Client: An aspartate on a helix of the target, the FAD assembly factor SdhE from Alphaproteobacteria, offers a negative charge beside a patch of leucine and alanine. How does my nanobody meet it?

The target sequence is MNQSLGLTEYYQRFISLHCKLVHNHEFKMDDFRKRLLYKASHRGMKEADRLIGDFALARIGTLSESQLTSFDLLLDESDNDLLKWIMEREEIPGWVDSNLITEIINFNNEQ

The starting nanobody is QVQLQESGGGLVQPGGSLRLSCAASGTTVSSSAMGWYRQAPGKERELVASIQNNGFIIYAESVEGRFTISRDNVKNTLYLQMNSLKPEDTAMYYCRDIATNSWGQGTQVTVSS

Structure prediction before any mutation:
């Protein structure tokens, strides 16, 4: 529903998700990585499935906990927005984790 | 150029075992994300198992507990040990270097009594 996030709203969502990661003793990091891989690979648009899903297949096991939280939030965005950012067709919003999106862009250019 | 060559497929009875091999050149299996995929007749190609450079492993639910992905860095070879095979495992099995989107030619596995 919310198609644009302010920095305060983004920060609140980031902290909520990250706290679930670090404070839930029944939360299994490998299960979280598997869930994000599924989410990245089942987008609906063929191009998004490939670009984002392949990045996740290559990197989901090596992303830090902070990067996983950022990835989870990024995956809530529409396929059209993600593709425009990854293909560098539009300016990337300031709330987007710049290091993470750069890794996705670089992976995509090198594939 | 990345080249991937699968071997080890064949005909096996239900409950049997096979080990698939994927010999790689032009890439290093320990430094890349590698995967096994399969395609049964009339179905889309699906991920069976993958292993990332740091050793993180993903299995499809249908094979977890029965299949084991591994690699031999000296031989630069990816393996898929398949145990307790079922007729629904019948498919062409493919090796993939995910980072380069490179595929092998495939090896047929047929599980039939």
């Amino acid at each position: 529903m919310n198609q644009s996030l302010g920095l305060t709203e983004y920060y609140q969502r980031f902290i909520s998700l990250h706290c679930k990661l670090v404070h839930n003793h029944e939360f299994k990091m490998d299960d979280f990585r598997k869930r994000l891989l599924y989410k990245a690979s089942h987008r609906g648009m063929k191009e998004a499935d490939r670009l984002i899903g392949d990045f996740a297949l290559a990197r989901i096991g090596t992303l830090s906990e902070s990067q996983l939280t950022s990835f989870d939030l990024l995956l809530d965005e529409s396929d059209n927005d993600l593709l425009k950012w990854i293909m560098e067709r539009e300016e990337i919003p300031g709330w987007v984790d710049s290091n993470l999106i750069t890794e996705i862009i670089n992976f995509n250019n090198e594939q | 150029q990345v080249q991937l060559q699968e071997s080890g497929g064949g005909l096996v009875q239900p409950g049997g075992s096979l080990r698939l091999s994927c010999a790689a050149s032009g890439t290093t299996v320990s430094s890349s994300a590698m995967g096994w995929y399969r395609q049964a007749p009339g179905k889309e190609r699906e991920l069976v198992a993958s292993i990332q450079n740091n050793g993180f492993i993903i299995y499809a639910e249908s094979v977890e507990g029965r299949f084991t992905i591994s690699r031999d860095n000296v031989k630069n070879t990816l393996y898929l040990q398949m145990n307790s095979l079922k007729p629904e495992d019948t498919a062409m099995y493919y090796c993939r270097d995910i980072a380069t989107n490179s595929w092998g030619q495939g090896t047929q596995v047929t599980v039939s009594s």

Consultant: The binder's R96, in CDR3, forms a salt bridge with that aspartate, D54. Its CDR2 lies against the target's helices, with Q52 and N54 hydrogen bonding to backbone and F56 and I58 packing alongside. Numbering is sequential along each chain, not by an antibody scheme. All structures and binding outcomes here are computed predictions rather than measurements.

Client: Each round edits the parent, meaning the best design so far. What does R96L do?

Consultant: It is predicted to weaken binding greatly. Leucine has no charge to pair with the target's D54, and no reliable pose emerges.

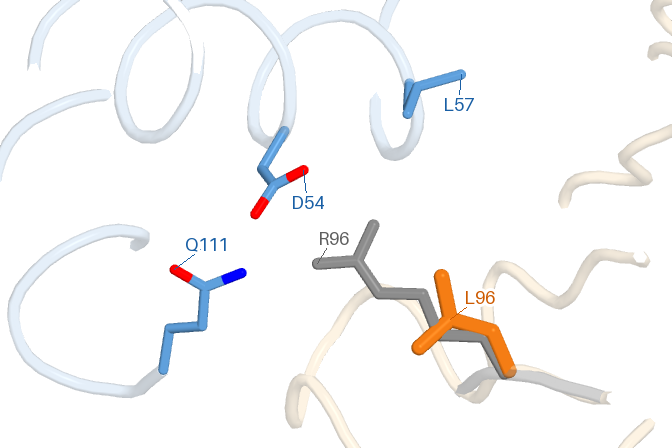
R96L laid onto the parent's pose near target D54, L57 and Q111, with the old side chain gray, the new one orange and target residues blue. In every panel, a dashed line is a polar contact in that particular model; the discussion ignores those that don't recur across predictions.

Client: And R96Y?

Consultant: That scores far below the parent, and the binder's placement is uncertain. Tyrosine is large and can donate a hydrogen bond, but these seem poor substitutes for a positive charge opposite the target's D54.

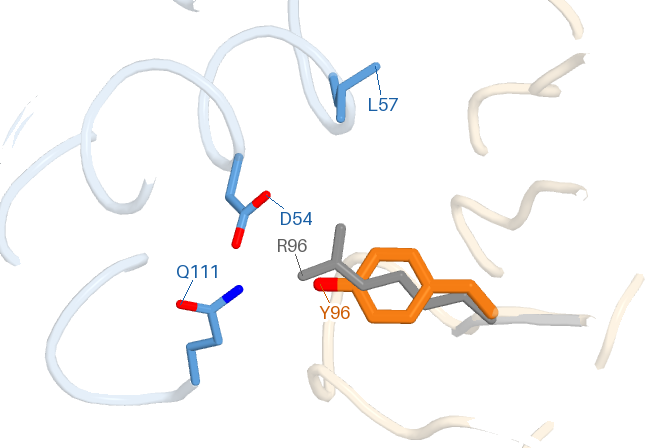
R96Y laid onto the parent's pose near target D54, L57 and Q111.

Client: What about A99N, further along CDR3?

Consultant: It is predicted to strengthen binding and is carried forward. Alanine only grazes the target's F107 and Q111, while asparagine also brushes A58 and E110. A slightly longer, polar side chain may suit this edge, though such light contacts explain little.

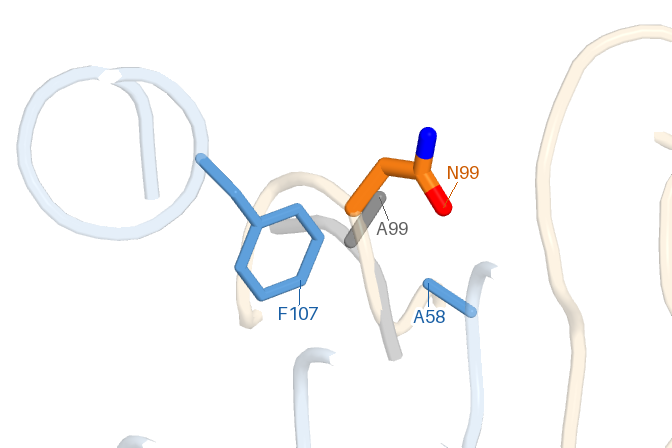
A99N beside target A58 and F107.

Client: How does A33F in CDR1 fare?

Consultant: It scores far below the parent. The binder's alanine rests on the target's A58. Phenylalanine reaches L57 and F107 as well, but the pose shifts. Binder Q52 loses its hydrogen bonds to the backbone of target L57 and G61, along with its packing on R59. New contacts form: binder S50 meets L57, Q52 bonds to the A58 backbone, and N99 bonds to Q111. They apparently cannot repay the disruption caused by fitting in a ring.

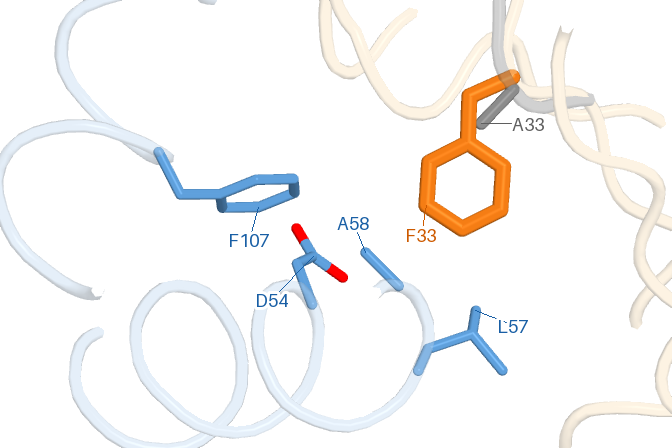
A33F near target D54, L57, A58 and F107, with the old binder laid onto the new pose.

Client: What happens with F56S in CDR2?

Consultant: Predicted binding weakens sharply. The binder's phenylalanine lies against the target's R33, I60 and G61, and with serine no dependable pose is found. A small polar group presumably cannot cover that surface.

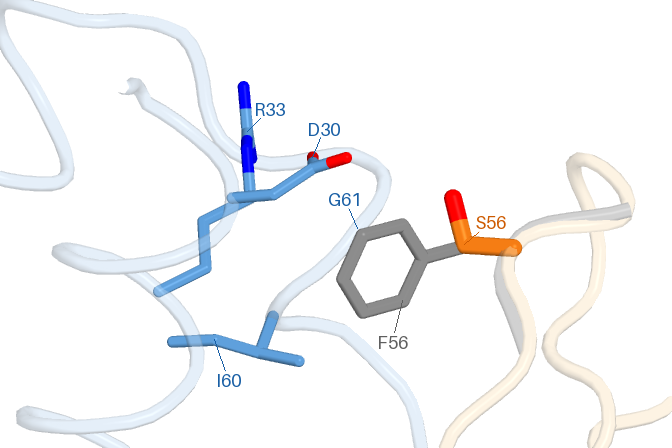
F56S laid onto the parent's pose near target D30, R33, I60 and G61.

Client: And S50P+F56L together?

Consultant: The pair scores far below the parent and has no settled placement. In the parent, binder S50 just skims the target's L57. Proline could distort the backbone there, or leucine could be a poor stand-in for the flat ring at 56. This round cannot separate the two.

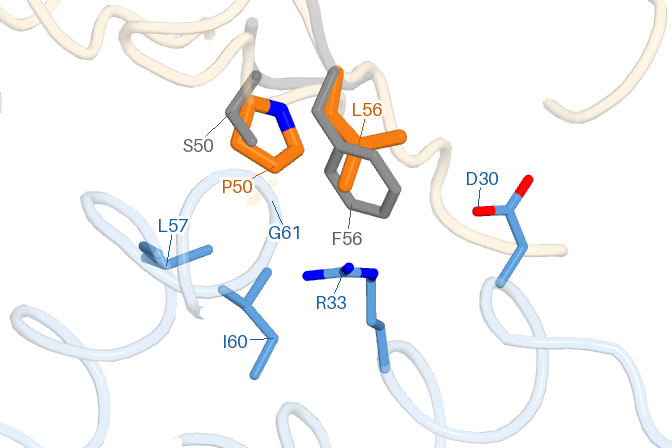
S50P+F56L laid onto the parent's pose near target D30, R33, L57, I60 and G61.

Client: What does R96N give?

Consultant: It is predicted to weaken binding severely, leaving the pose uncertain. Asparagine is polar, but short and neutral. Aliphatic, aromatic and amide replacements all fare similarly, which points to arginine's charge and reach toward the target's D54.

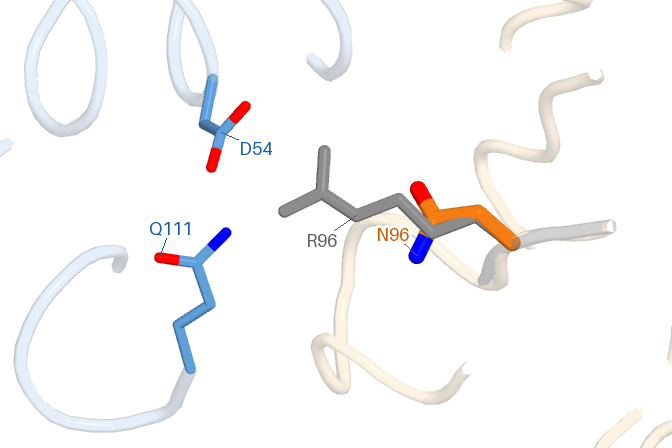
R96N laid onto the parent's pose near target D54 and Q111.

Client: How about Q52E in CDR2?

Consultant: It scores far below the parent, with no trustworthy pose. The binder's glutamine hydrogen bonds to the backbone of target A56, L57 and G61, while packing along L57 through I60. Glutamate has nearly the same shape but cannot donate hydrogen bonds, so it probably puts a negative charge against carbonyl oxygens that need a donor.

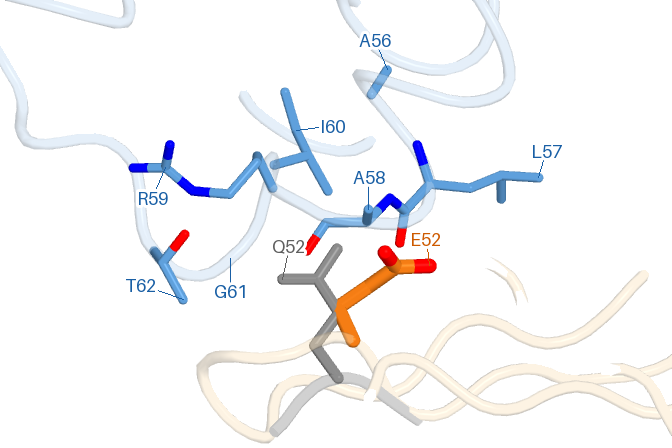
Q52E laid onto the parent's pose beside target A56 through T62.

Client: What comes of S32N+T100R?

Consultant: Together they are predicted to strengthen binding, and both enter the parent. Binder position 32, in CDR1, has no lasting target contact before or after. In CDR3, threonine grazes the target's Q111, and arginine brushes E110 too. Attraction to that glutamate is plausible, but no salt bridge appears, and neither edit can be credited alone.

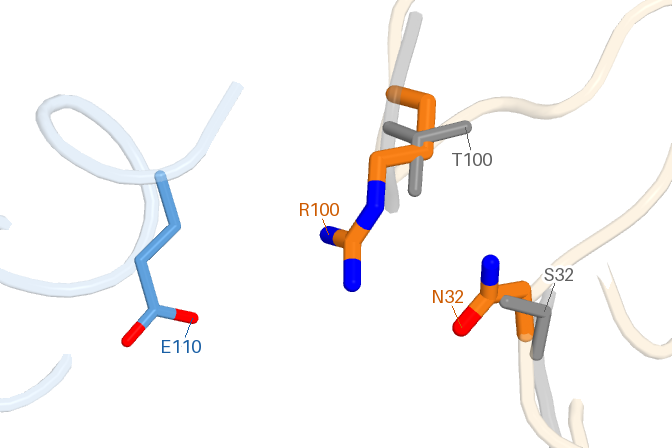
S32N+T100R with target E110.

Client: And F56N+I58F?

Consultant: This scores far below the parent, and the complex cannot be placed reliably. The edits remove the binder's ring from target R33, I60 and G61 and replace the isoleucine resting on target L37. Losing F56 could be enough, judging by F56S, so phenylalanine's own effect at 58 is unknown.

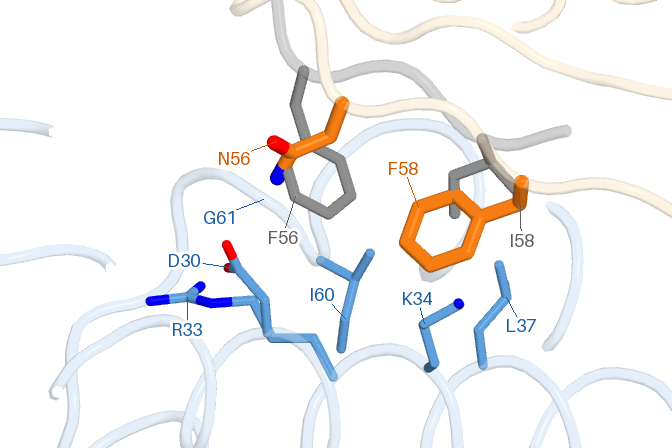
F56N+I58F near target D30, R33, K34, L37, I60 and G61.

Client: What about N99Q+N101D in CDR3?

Consultant: Predicted binding weakens greatly. Yet in this comparison binder position 99 lies against the target's F107, and 101 against Q111, both before and after, so the contacts do not explain it. Glutamine's extra length or aspartate's charge near the target's E110 might be responsible.

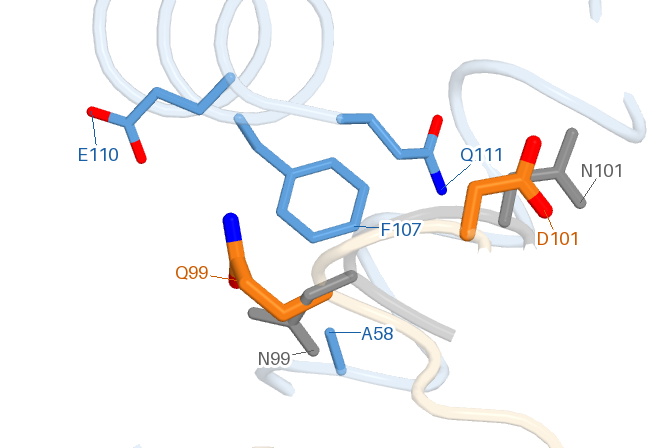
N99Q+N101D near target A58, F107, E110 and Q111.

Client: How does F56A do?

Consultant: It scores far below the parent and yields no convincing pose. Alanine removes the ring without adding a polar group. Taken with serine, this suggests that the lost packing on target R33, I60 and G61 is what matters.

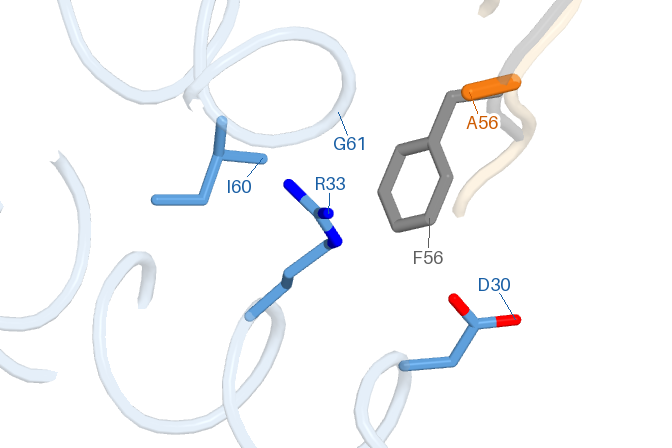
F56A laid onto the parent's pose near target D30, R33, I60 and G61.

Client: And I58Y in CDR2?

Consultant: That edit is predicted to strengthen binding, so it joins the parent. The binder's isoleucine sits on the target's L37 in the parent, while tyrosine covers both L37 and K34. Its broad ring likely suits leucine and the hydrocarbon stem of lysine, with the hydroxyl able to face water.

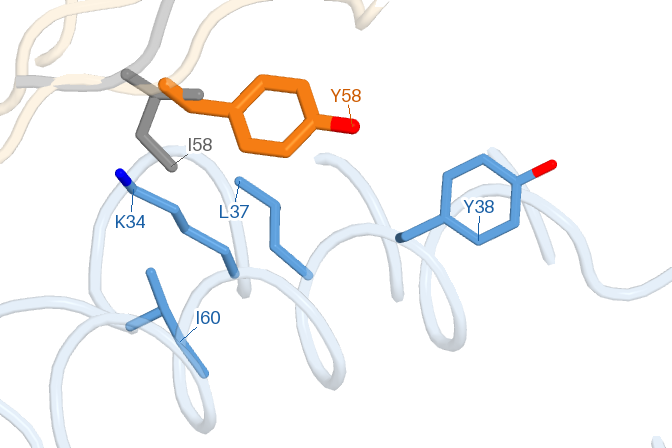
I58Y beside target K34, L37, Y38 and I60.

Client: What does A33S change?

Consultant: It scores below the parent. The binder's serine keeps alanine's contact with target A58 and adds a hydrogen bond to the L57 backbone. Stripping water from the hydroxyl may cost more than that bond returns. Considering phenylalanine too, this spot seems to favor something both small and nonpolar.

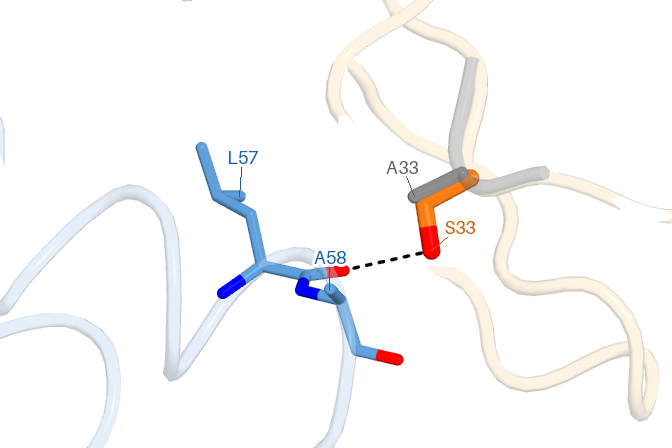
A33S beside target L57 and A58.

Client: What is the result of N99P?

Consultant: It is predicted to weaken binding by a wide margin. Proline packs against the target's F107, replacing asparagine's light touches on A58, F107, E110 and Q111, and binder E64 gains a salt bridge with target K34. Those gains do not account for the drop. Proline's rigid backbone may strain CDR3.

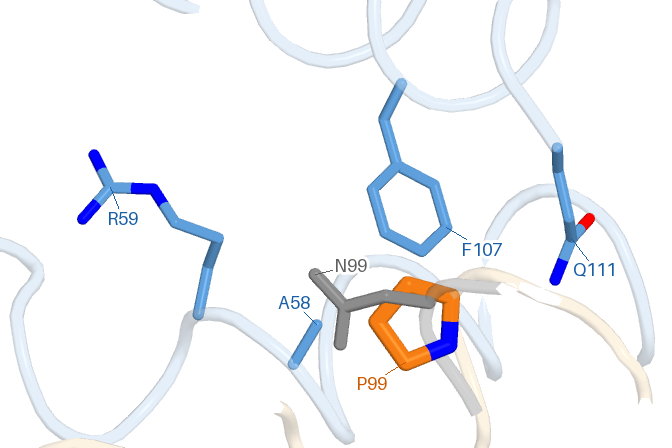
N99P near target A58, R59, F107 and Q111.

Client: And Y58T+N99S?

Consultant: The combination scores far below the parent. The binder's threonine keeps target L37 but loses K34, and its serine no longer brushes target A58. Both edits shrink positions where an earlier enlargement helped the prediction, so either or both could be responsible.

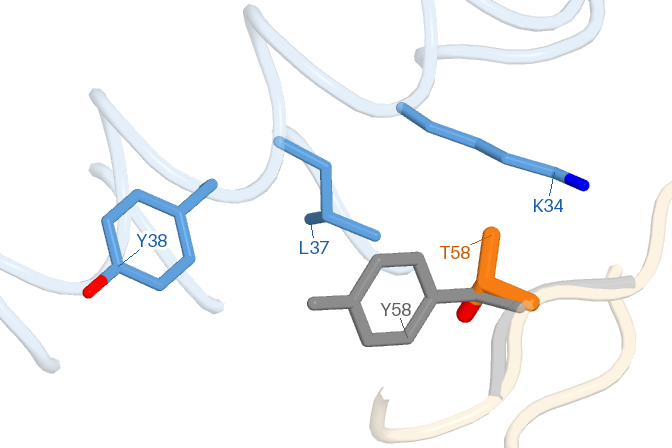
Y58T beside target K34, L37 and Y38.

Client: How does R100H compare?

Consultant: It scores about level with the parent, which keeps arginine. Here the binder's arginine only skims the target's Q111, and histidine makes no persistent contact. A full positive charge seems unnecessary, which casts doubt on attraction to E110 as the reason for the earlier gain.

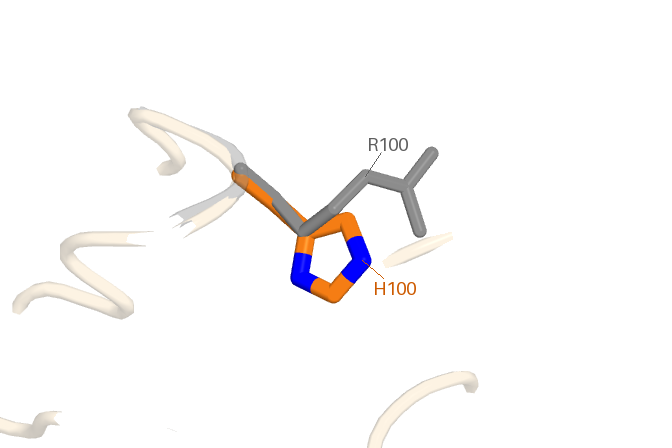
R100H, with no target residue close enough to be drawn.

Client: What about I98E in CDR3?

Consultant: Predicted binding weakens drastically, and no reliable pose remains. The binder's isoleucine packs against target D54 and L57, while its backbone hydrogen bonds to Q111. Glutamate would replace that nonpolar packing with a negative charge next to D54, a likely source of repulsion.

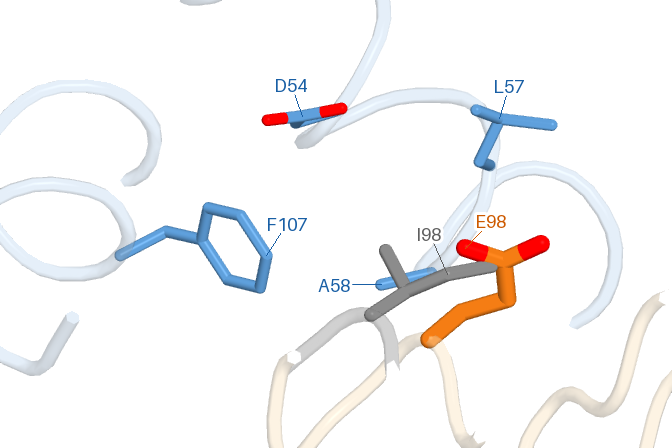
I98E laid onto the parent's pose near target D54, L57, A58 and F107.

Client: Which design is best overall?

Consultant: The one carrying S32N+I58Y+A99N+T100R. It scores far above the starting nanobody, and its interface is predicted with confidence.

Its sequence is QVQLQESGGGLVQPGGSLRLSCAASGTTVSSNAMGWYRQAPGKERELVASIQNNGFIYYAESVEGRFTISRDNVKNTLYLQMNSLKPEDTAMYYCRDINRNSWGQGTQVTVSS

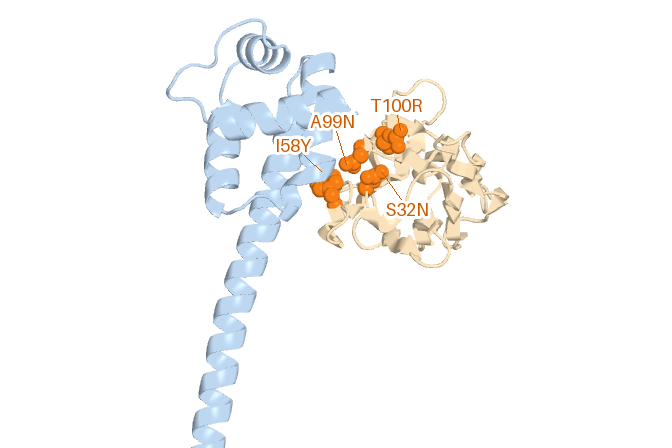
The whole final complex, with the target pale blue, the binder pale orange and the side chains that differ from the start as orange spheres.

Client: So what does this target want from a binder?

Consultant: The predictions favor keeping the original core. On the binder, that means a long positive side chain at 96 for target D54, a nonpolar one at 98 against target L57, and a hydrogen-bond-donating amide at 52 for the backbone of target A56, L57 and G61. They also favor phenylalanine at 56, over target R33, I60 and G61, and alanine at 33, against target A58. Binder N54 keeps its bond to the target's G61 backbone, but no edit tests it.

Around that core, they favor tyrosine at binder position 58, covering target K34 and L37, and asparagine at 99, near target F107. Position 100 tolerates arginine or histidine, and the separate effects of edits at 32, 50 and 101 are unresolved.

On the binder, the predictions argue against neutral replacements at 96, negative charge at 52 or 98, small side chains at 56, bulk or a hydroxyl at 33, and proline at 99. An added hydrogen bond or salt bridge does not by itself mean stronger predicted binding.